Interviewer: What surface of the target does this nanobody cover?

Designer: A patch of strands, loops and a short helix on a peptidase S26 domain-containing protein from an Actinomycetes bacterium. All the structures and outcomes here come from computation, so real binding may differ.

Interviewer: The target sequence is: MLVRALAVLLRPVVRRIEVVGVSMIPTYRPGEYVWAVRRWRPLRASVVVIVPLPEDRSREIMKRVETVTDQGVWLVGDNAQASTDSRSFGVVPIGAIRWLAYPQRLAIPNPA

The starting nanobody is: QVQLQESGGGLVQAGGSLRLSCAASGSISDTAVITWYRQAPGKQREWVATMLSEDKIIYASSVEGRFTLSRDNAKNTVYLQMNSLKPEDTAVYYCNLFQDGEWYWGQGTQVTVSS

The predicted pose of the binder on its target:
Amino acid sequence: MLVRALAVLLRPVVRRIEVVGVSMIPTYRPGEYVWAVRRWRPLRASVVVIVPLPEDRSREIMKRVETVTDQGVWLVGDNAQASTDSRSFGVVPIGAIRWLAYPQRLAIPNPA
Amino acid sequence: QVQLQESGGGLVQAGGSLRLSCAASGSISDTAVITWYRQAPGKQREWVATMLSEDKIIYASSVEGRFTLSRDNAKNTVYLQMNSLKPEDTAVYYCNLFQDGEWYWGQGTQVTVSS
């Protein structure tokens, strides 16, 4: 019991991850690295998060919160044409969103 | 436990309209998230529209301006008004409800749009 409590307290609160795929272009590009930081603030629209992929929880995805609802959040990729997101898997419960991506960047509108 | 029952599907000519209903047998939360999906034969299920809240309704680009999602709080019923129907809208339409951490699905209603 005591050893497990110490292990929980030593869990990493930050980790480095590589952006894979194109769902967040142009805001984040494949091959760049970001920090996944344990969520420390309430979620709100525009925040970029890292969550387990709903259909394969061994993989993580990076998406932007479009809307916060009482049931959870609606997630979208900044590259709508190449993003599998809440339009496919629906609302993501608040409790599943434990990581924020840093640096946080504002969505950049795609030219035309 | 909530059970969903879709109705209002059928055969309609291109350019026509249908209104689908999704009635719940149990309580629907005022904060429930309501989604319509559709699935044509041999294709993956496609998102149509979602009511995230009373003031936030989003539509797939293929149906925006033609379909309208609404709810009747007194009857625990959701409606999908489908106008200017096209043969490409032919599919089984499914109502989906997310509340209290659970997903609920109806059995679907067939919409067939003839040219």

With each chain numbered sequentially, rather than by an antibody scheme, what meets what?

Designer: The binder's CDR2 lies against the target's strand residues Thr67, Thr69 and Trp74. CDR1 and CDR3 meet the loop residues Asp70, Gln71 and Val91, and the binder's framework Trp47 rests on the target's helical Arg87.

Interviewer: The first round is S53T, in CDR2, where the binder's Ser53 has no lasting target contact. What's the predicted verdict?

Designer: Favourable: binding improves, and this becomes the working design. Thr53 just grazes the target's Thr69. Threonine keeps the hydroxyl and adds a methyl, which may steady the loop, though so light a contact explains little.

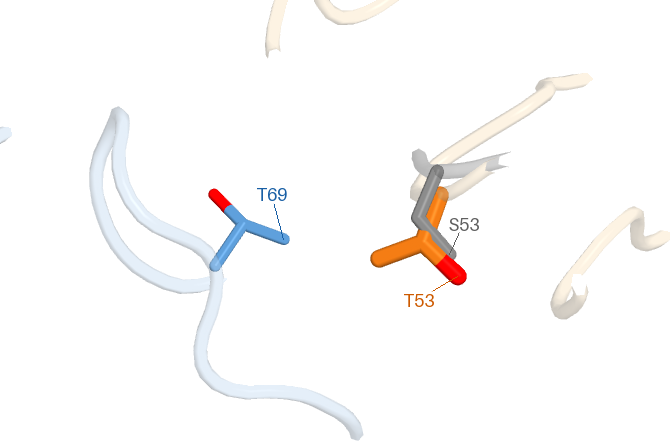
S53T beside the target's Thr69, with the old side chain gray, the new one orange and target residues blue. Here and below, any dashes link polar atoms that lie close in one sampled model; some don't hold up in repeat predictions, and the text doesn't count them.

Interviewer: The binder's Leu52, also in CDR2, sits against the target's Thr67, Thr69 and Trp74. Is predicted binding worse or better with L52W?

Designer: Much worse, and the model finds no convincing placement for the binder. The indole is probably too bulky for the space leucine fills. Leu52 stays.

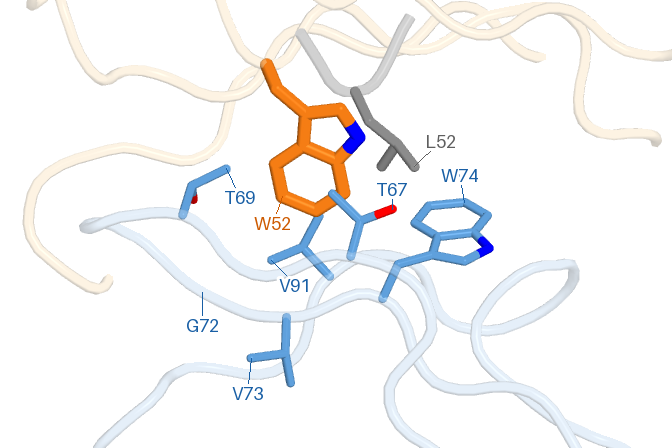
L52W with the target's Thr67, Thr69, Trp74 and Val91.

Interviewer: T53V replaces the threonine that grazes the target's Thr69. Is it an expected improvement over the working design?

Designer: No, it's a big step backward, with no reliable binding arrangement, so Thr53 remains. Valine has nearly the same shape but lacks the hydroxyl of serine and threonine. That suggests the polar group matters, perhaps to the loop's conformation.

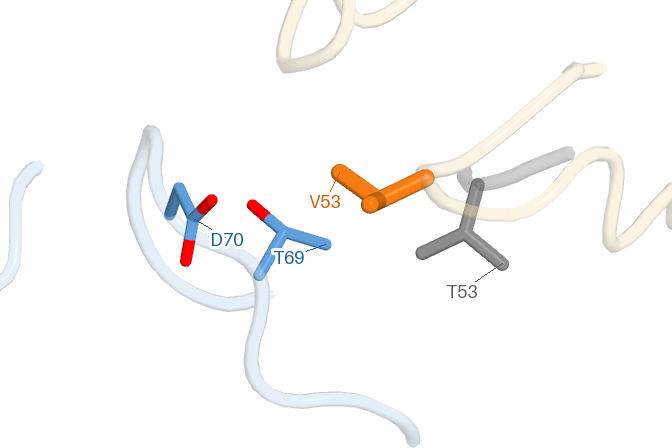
T53V laid onto the earlier design's pose, near the target's Thr69 and Asp70.

Interviewer: In CDR3, Asp100 makes a backbone hydrogen bond with the target's Gln71. Does D100P impair predicted binding?

Designer: Yes, severely, and the docking becomes uncertain. Proline has no amide hydrogen and restricts the backbone, either of which could spoil that bond. Asp100 is kept.

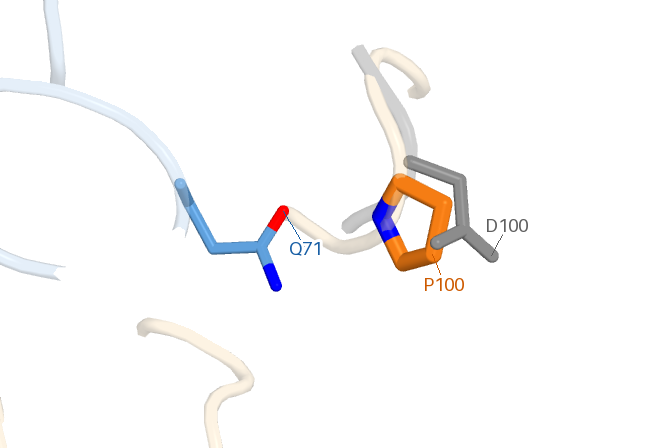
D100P next to the target's Gln71.

Interviewer: In CDR1, Thr31 lies against the target's Asp70 and hydrogen-bonds to Gln71, while Val33 touches Gln71 and Val91. What's the verdict on T31W+V33I?

Designer: Strongly unfavourable, with much weaker predicted binding and no trustworthy pose. Both side chains grow and may crowd the target's loop, but this round can't divide the blame. Neither is kept.

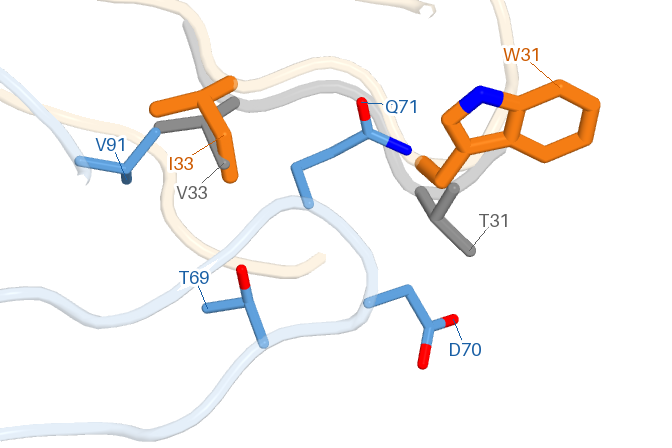
T31W+V33I with the target's Thr69, Asp70, Gln71 and Val91.

Interviewer: Trp103, in CDR3, brushes the target's Phe89, Gly90, Val91 and Pro93 in the working design. Is binding worse or better with W103K?

Designer: Much better, by prediction, and the mutation carries forward. Lys103 hydrogen-bonds to the backbone of the target's Phe89, and the binder's framework Tyr37 gains a hydrogen bond to the backbone of Arg87. Exposed backbone at this helix apparently suits a flexible polar side chain better than a loosely fitting ring. Removing the bulk may also let the framework settle closer.

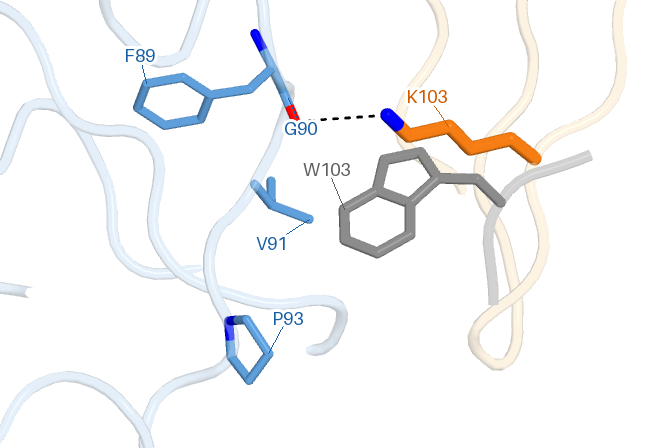
W103K with the target's Phe89, Gly90, Val91 and Pro93.

Interviewer: In CDR2, Lys56 forms a salt bridge with the target's Glu66, and Ile58 leans on Trp74. Is K56R+I58L an improvement?

Designer: Yes, a predicted improvement, and both join the working design. Arg56 keeps the salt bridge and also lies against Thr67, while Leu58 touches Glu66 as well as Trp74. Arginine's broad tip and leucine's different branching probably cover the strands more fully, though neither can be credited separately.

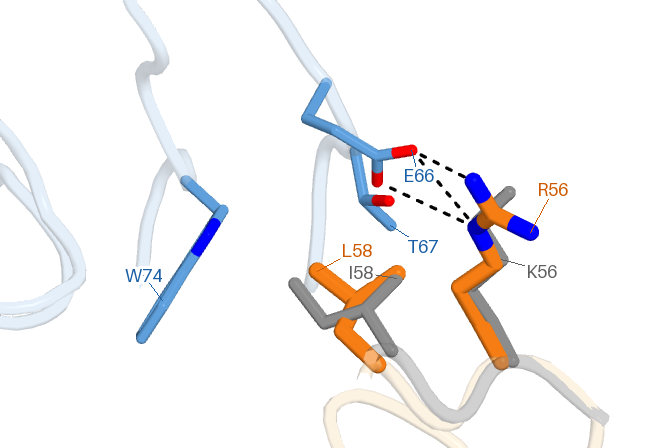
K56R+I58L with the target's Glu66, Thr67 and Trp74.

Interviewer: In CDR3, Phe98 rests on the target's Gln71 and Val91, and Glu102 has no regular contact. Does F98Y+E102T impair binding?

Designer: No, predicted binding is left intact, but without a gain the pair is set aside. Tyr98 meets the same residues, and Thr102 stays clear of the target. The ring presumably does the work with or without a hydroxyl.

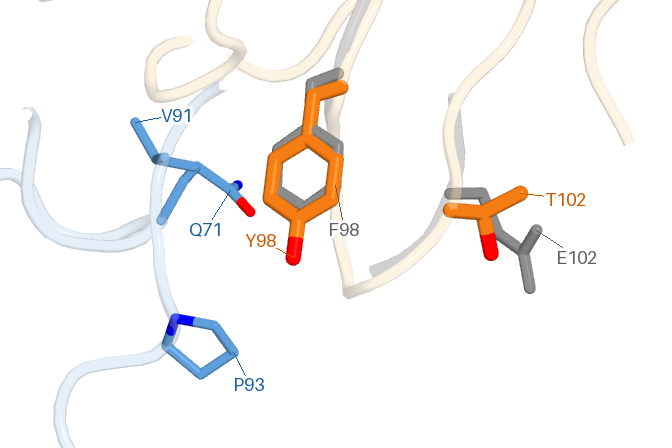
F98Y+E102T near the target's Gln71, Val91 and Pro93.

Interviewer: What's the verdict on E54K+E102T? Neither glutamate, in CDR2 or CDR3, holds a contact with the target.

Designer: Neutral. Modelled binding is essentially unchanged, and so is the working design. Neither replacement engages the target, which is probably why even a charge reversal passes unnoticed.

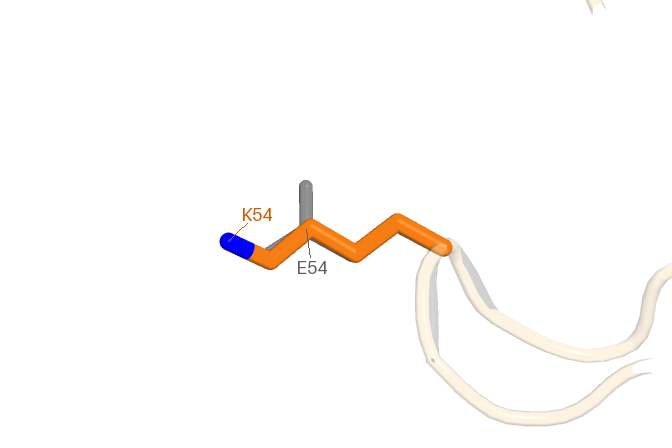
E54K, with no target residue close enough to draw.

Interviewer: And with E102T alone, at that same non-contacting position, is binding worse or better?

Designer: Neither; the prediction is about the same. Thr102 again finds no partner, so the charge here seems unimportant to the interface. Glu102 stays.

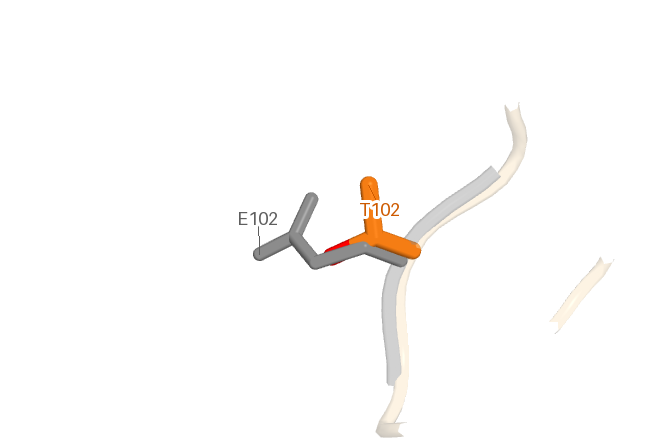
E102T, with no target residue within drawing range.

Interviewer: Ile34, in CDR1, has no stable contact with the target. Does I34V improve on the working design?

Designer: No, it's predicted to be on par and isn't adopted. Val34 makes no contact either. This position likely faces the nanobody's core, where a slightly smaller hydrophobic residue can serve.

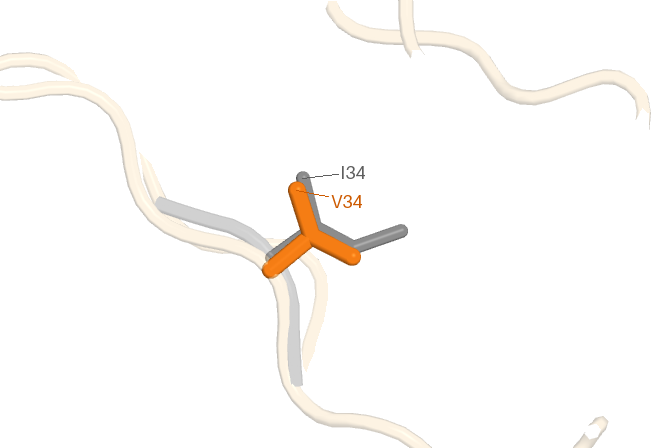
I34V, with no target residue near enough to show.

Interviewer: Asp30, also in CDR1, has no consistent partner on the target. Does D30S impair binding?

Designer: No, expected binding holds level, and Asp30 stays. Ser30 doesn't engage the target either, so removing the negative charge seems to relieve no important repulsion.

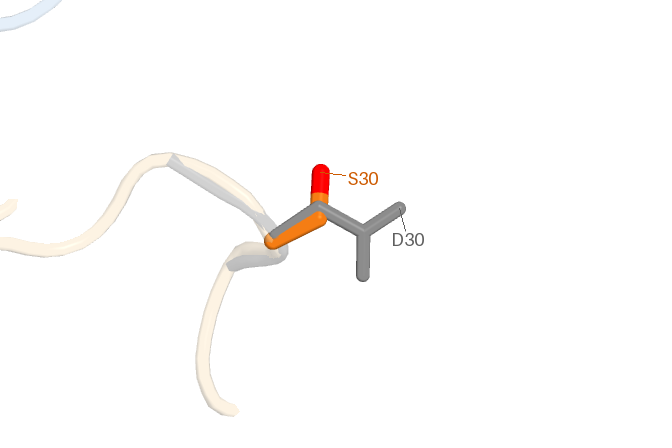
D30S, with no target residue close enough to include.

Interviewer: What's the verdict on T31W alone, replacing the threonine that touches the target's Asp70 and hydrogen-bonds to Gln71?

Designer: Very unfavourable, with far weaker predicted binding, so Thr31 remains. Trp31 lies against Asp70 and Gln71, but the hydrogen bond is gone. This polar loop seems to prefer a small hydrogen-bonding partner to a large ring. T31W could therefore account for the earlier result with V33I, whose own effect remains unknown.

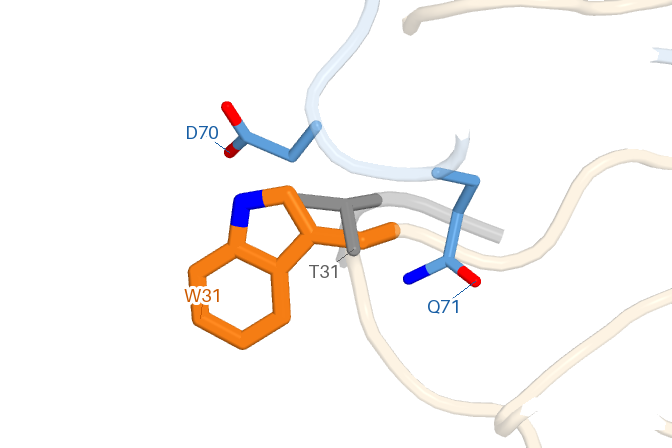
T31W against the target's Asp70 and Gln71.

Interviewer: Nearby in CDR1, Ser29 only skims the target's Gln71. Is binding worse or better with S29L?

Designer: Neither, in the model, so it isn't carried forward. Leu29 skims Gln71 just as lightly. At this fringe, the added hydrophobic bulk apparently finds nothing to bury itself against.

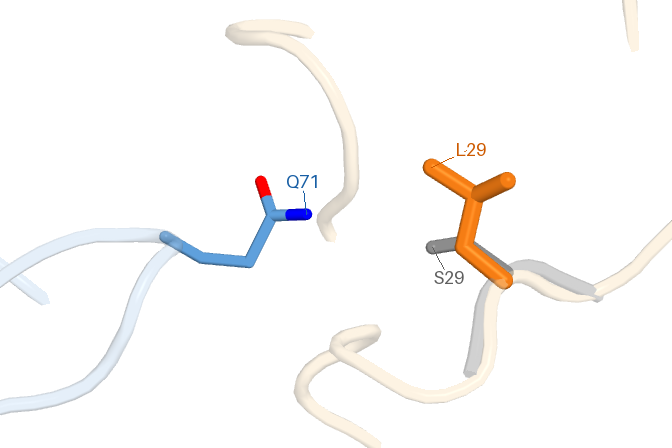
S29L near the target's Gln71.

Interviewer: L52M changes the CDR2 leucine nestled against the target's Thr67, Thr69 and Trp74. Is that an improvement?

Designer: No, it's a predicted step backward, though milder than with tryptophan, and Leu52 is retained. Met52 keeps those contacts and reaches Val91, but the binder's Tyr37 loses its hydrogen bond to the Arg87 backbone. The longer side chain may nudge the whole binder out of position. Both replacements suggest that leucine's compact shape matters here.

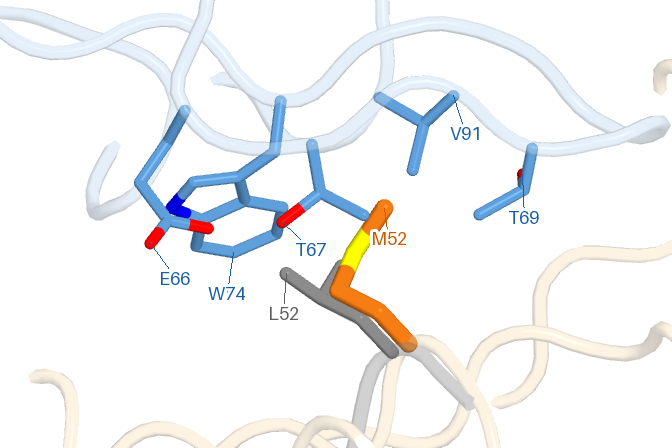
L52M with the target's Glu66, Thr67, Thr69, Trp74 and Val91.

Interviewer: I34V+F98Y combines a CDR1 position lacking target contact with the CDR3 ring on the target's Gln71 and Val91. Does it impair binding?

Designer: No, binding is computed to be about the same, and the working design stands. Val34 stays out of the interface and Tyr98 keeps phenylalanine's contacts, consistent with both being conservative swaps.

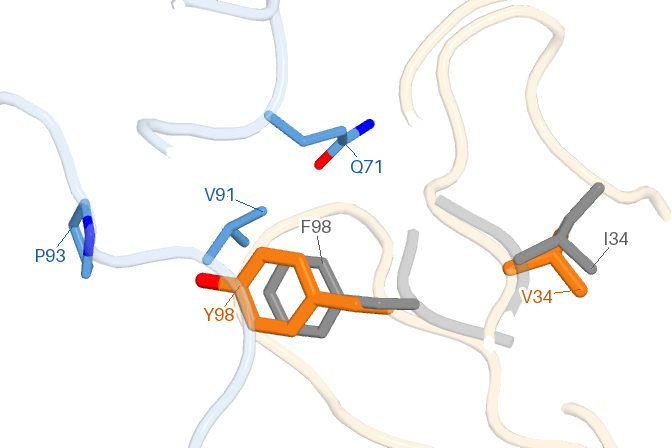
I34V+F98Y, with the target's Gln71, Val91 and Pro93.

Interviewer: What's the verdict on D100H, at the CDR3 residue whose backbone hydrogen-bonds to the target's Gln71?

Designer: Neutral. Predicted binding hardly moves, so Asp100 stays. His100 preserves the backbone bond. Taken with the proline result, this suggests that the main chain matters more here than the side chain.

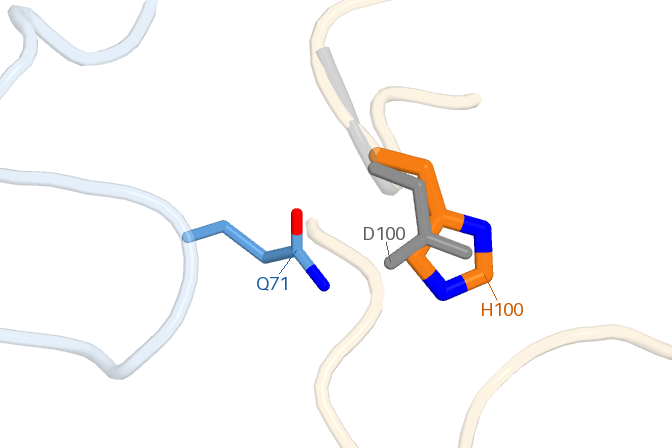
D100H beside the target's Gln71.

Interviewer: Which design comes out best overall?

Designer: The one carrying S53T+K56R+I58L+W103K. It has a confidently modelled interface and is predicted to bind far better than the starting nanobody.

Its sequence is: QVQLQESGGGLVQAGGSLRLSCAASGSISDTAVITWYRQAPGKQREWVATMLTEDRILYASSVEGRFTLSRDNAKNTVYLQMNSLKPEDTAVYYCNLFQDGEKYWGQGTQVTVSS

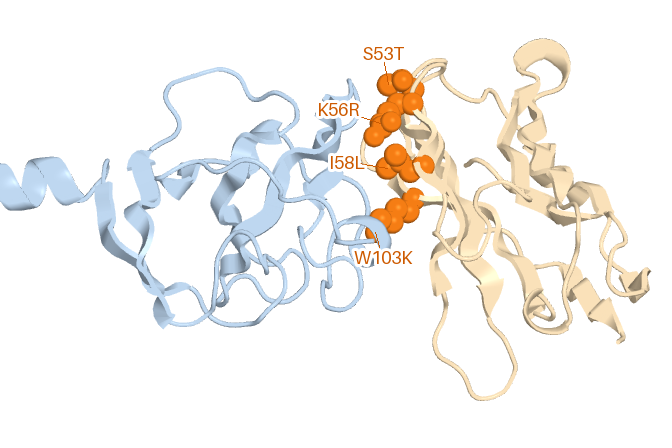
The whole final complex, with the target pale blue, the binder pale orange and the side chains that differ from the start as orange spheres.

Interviewer: So what does this target want from a binder?

Designer: On the strands, the predictions favor close-fitting cover of the target's Trp74 and its neighbours, supplied by the binder's Trp47, Thr50, Leu52 and Leu58, with a positive charge facing the target's Glu66. Arg56 and Leu58 are favored as a pair. Binder position 53 prefers a small hydroxyl-bearing residue, with threonine ahead of serine.

At the target's Asp70 and Gln71, they favor a small hydrogen-bonding residue like the binder's Thr31, and a backbone at position 100 that can bond to Gln71. The binder's Val33 and an aromatic ring at 98, phenylalanine or tyrosine, cover Gln71 and Val91. At the helix, they favor polar partners for the backbone of the target's Arg87 and Phe89, provided by the binder's Tyr37 and Lys103.

The substitutions at binder positions 29, 30, 34, 54 and 102 make little predicted difference. The predictions argue against tryptophan at 31, 52 or 103, methionine at 52, valine at 53 and proline at 100. Extra bulk and extra contacts are not expected to pay when they cost a hydrogen bond.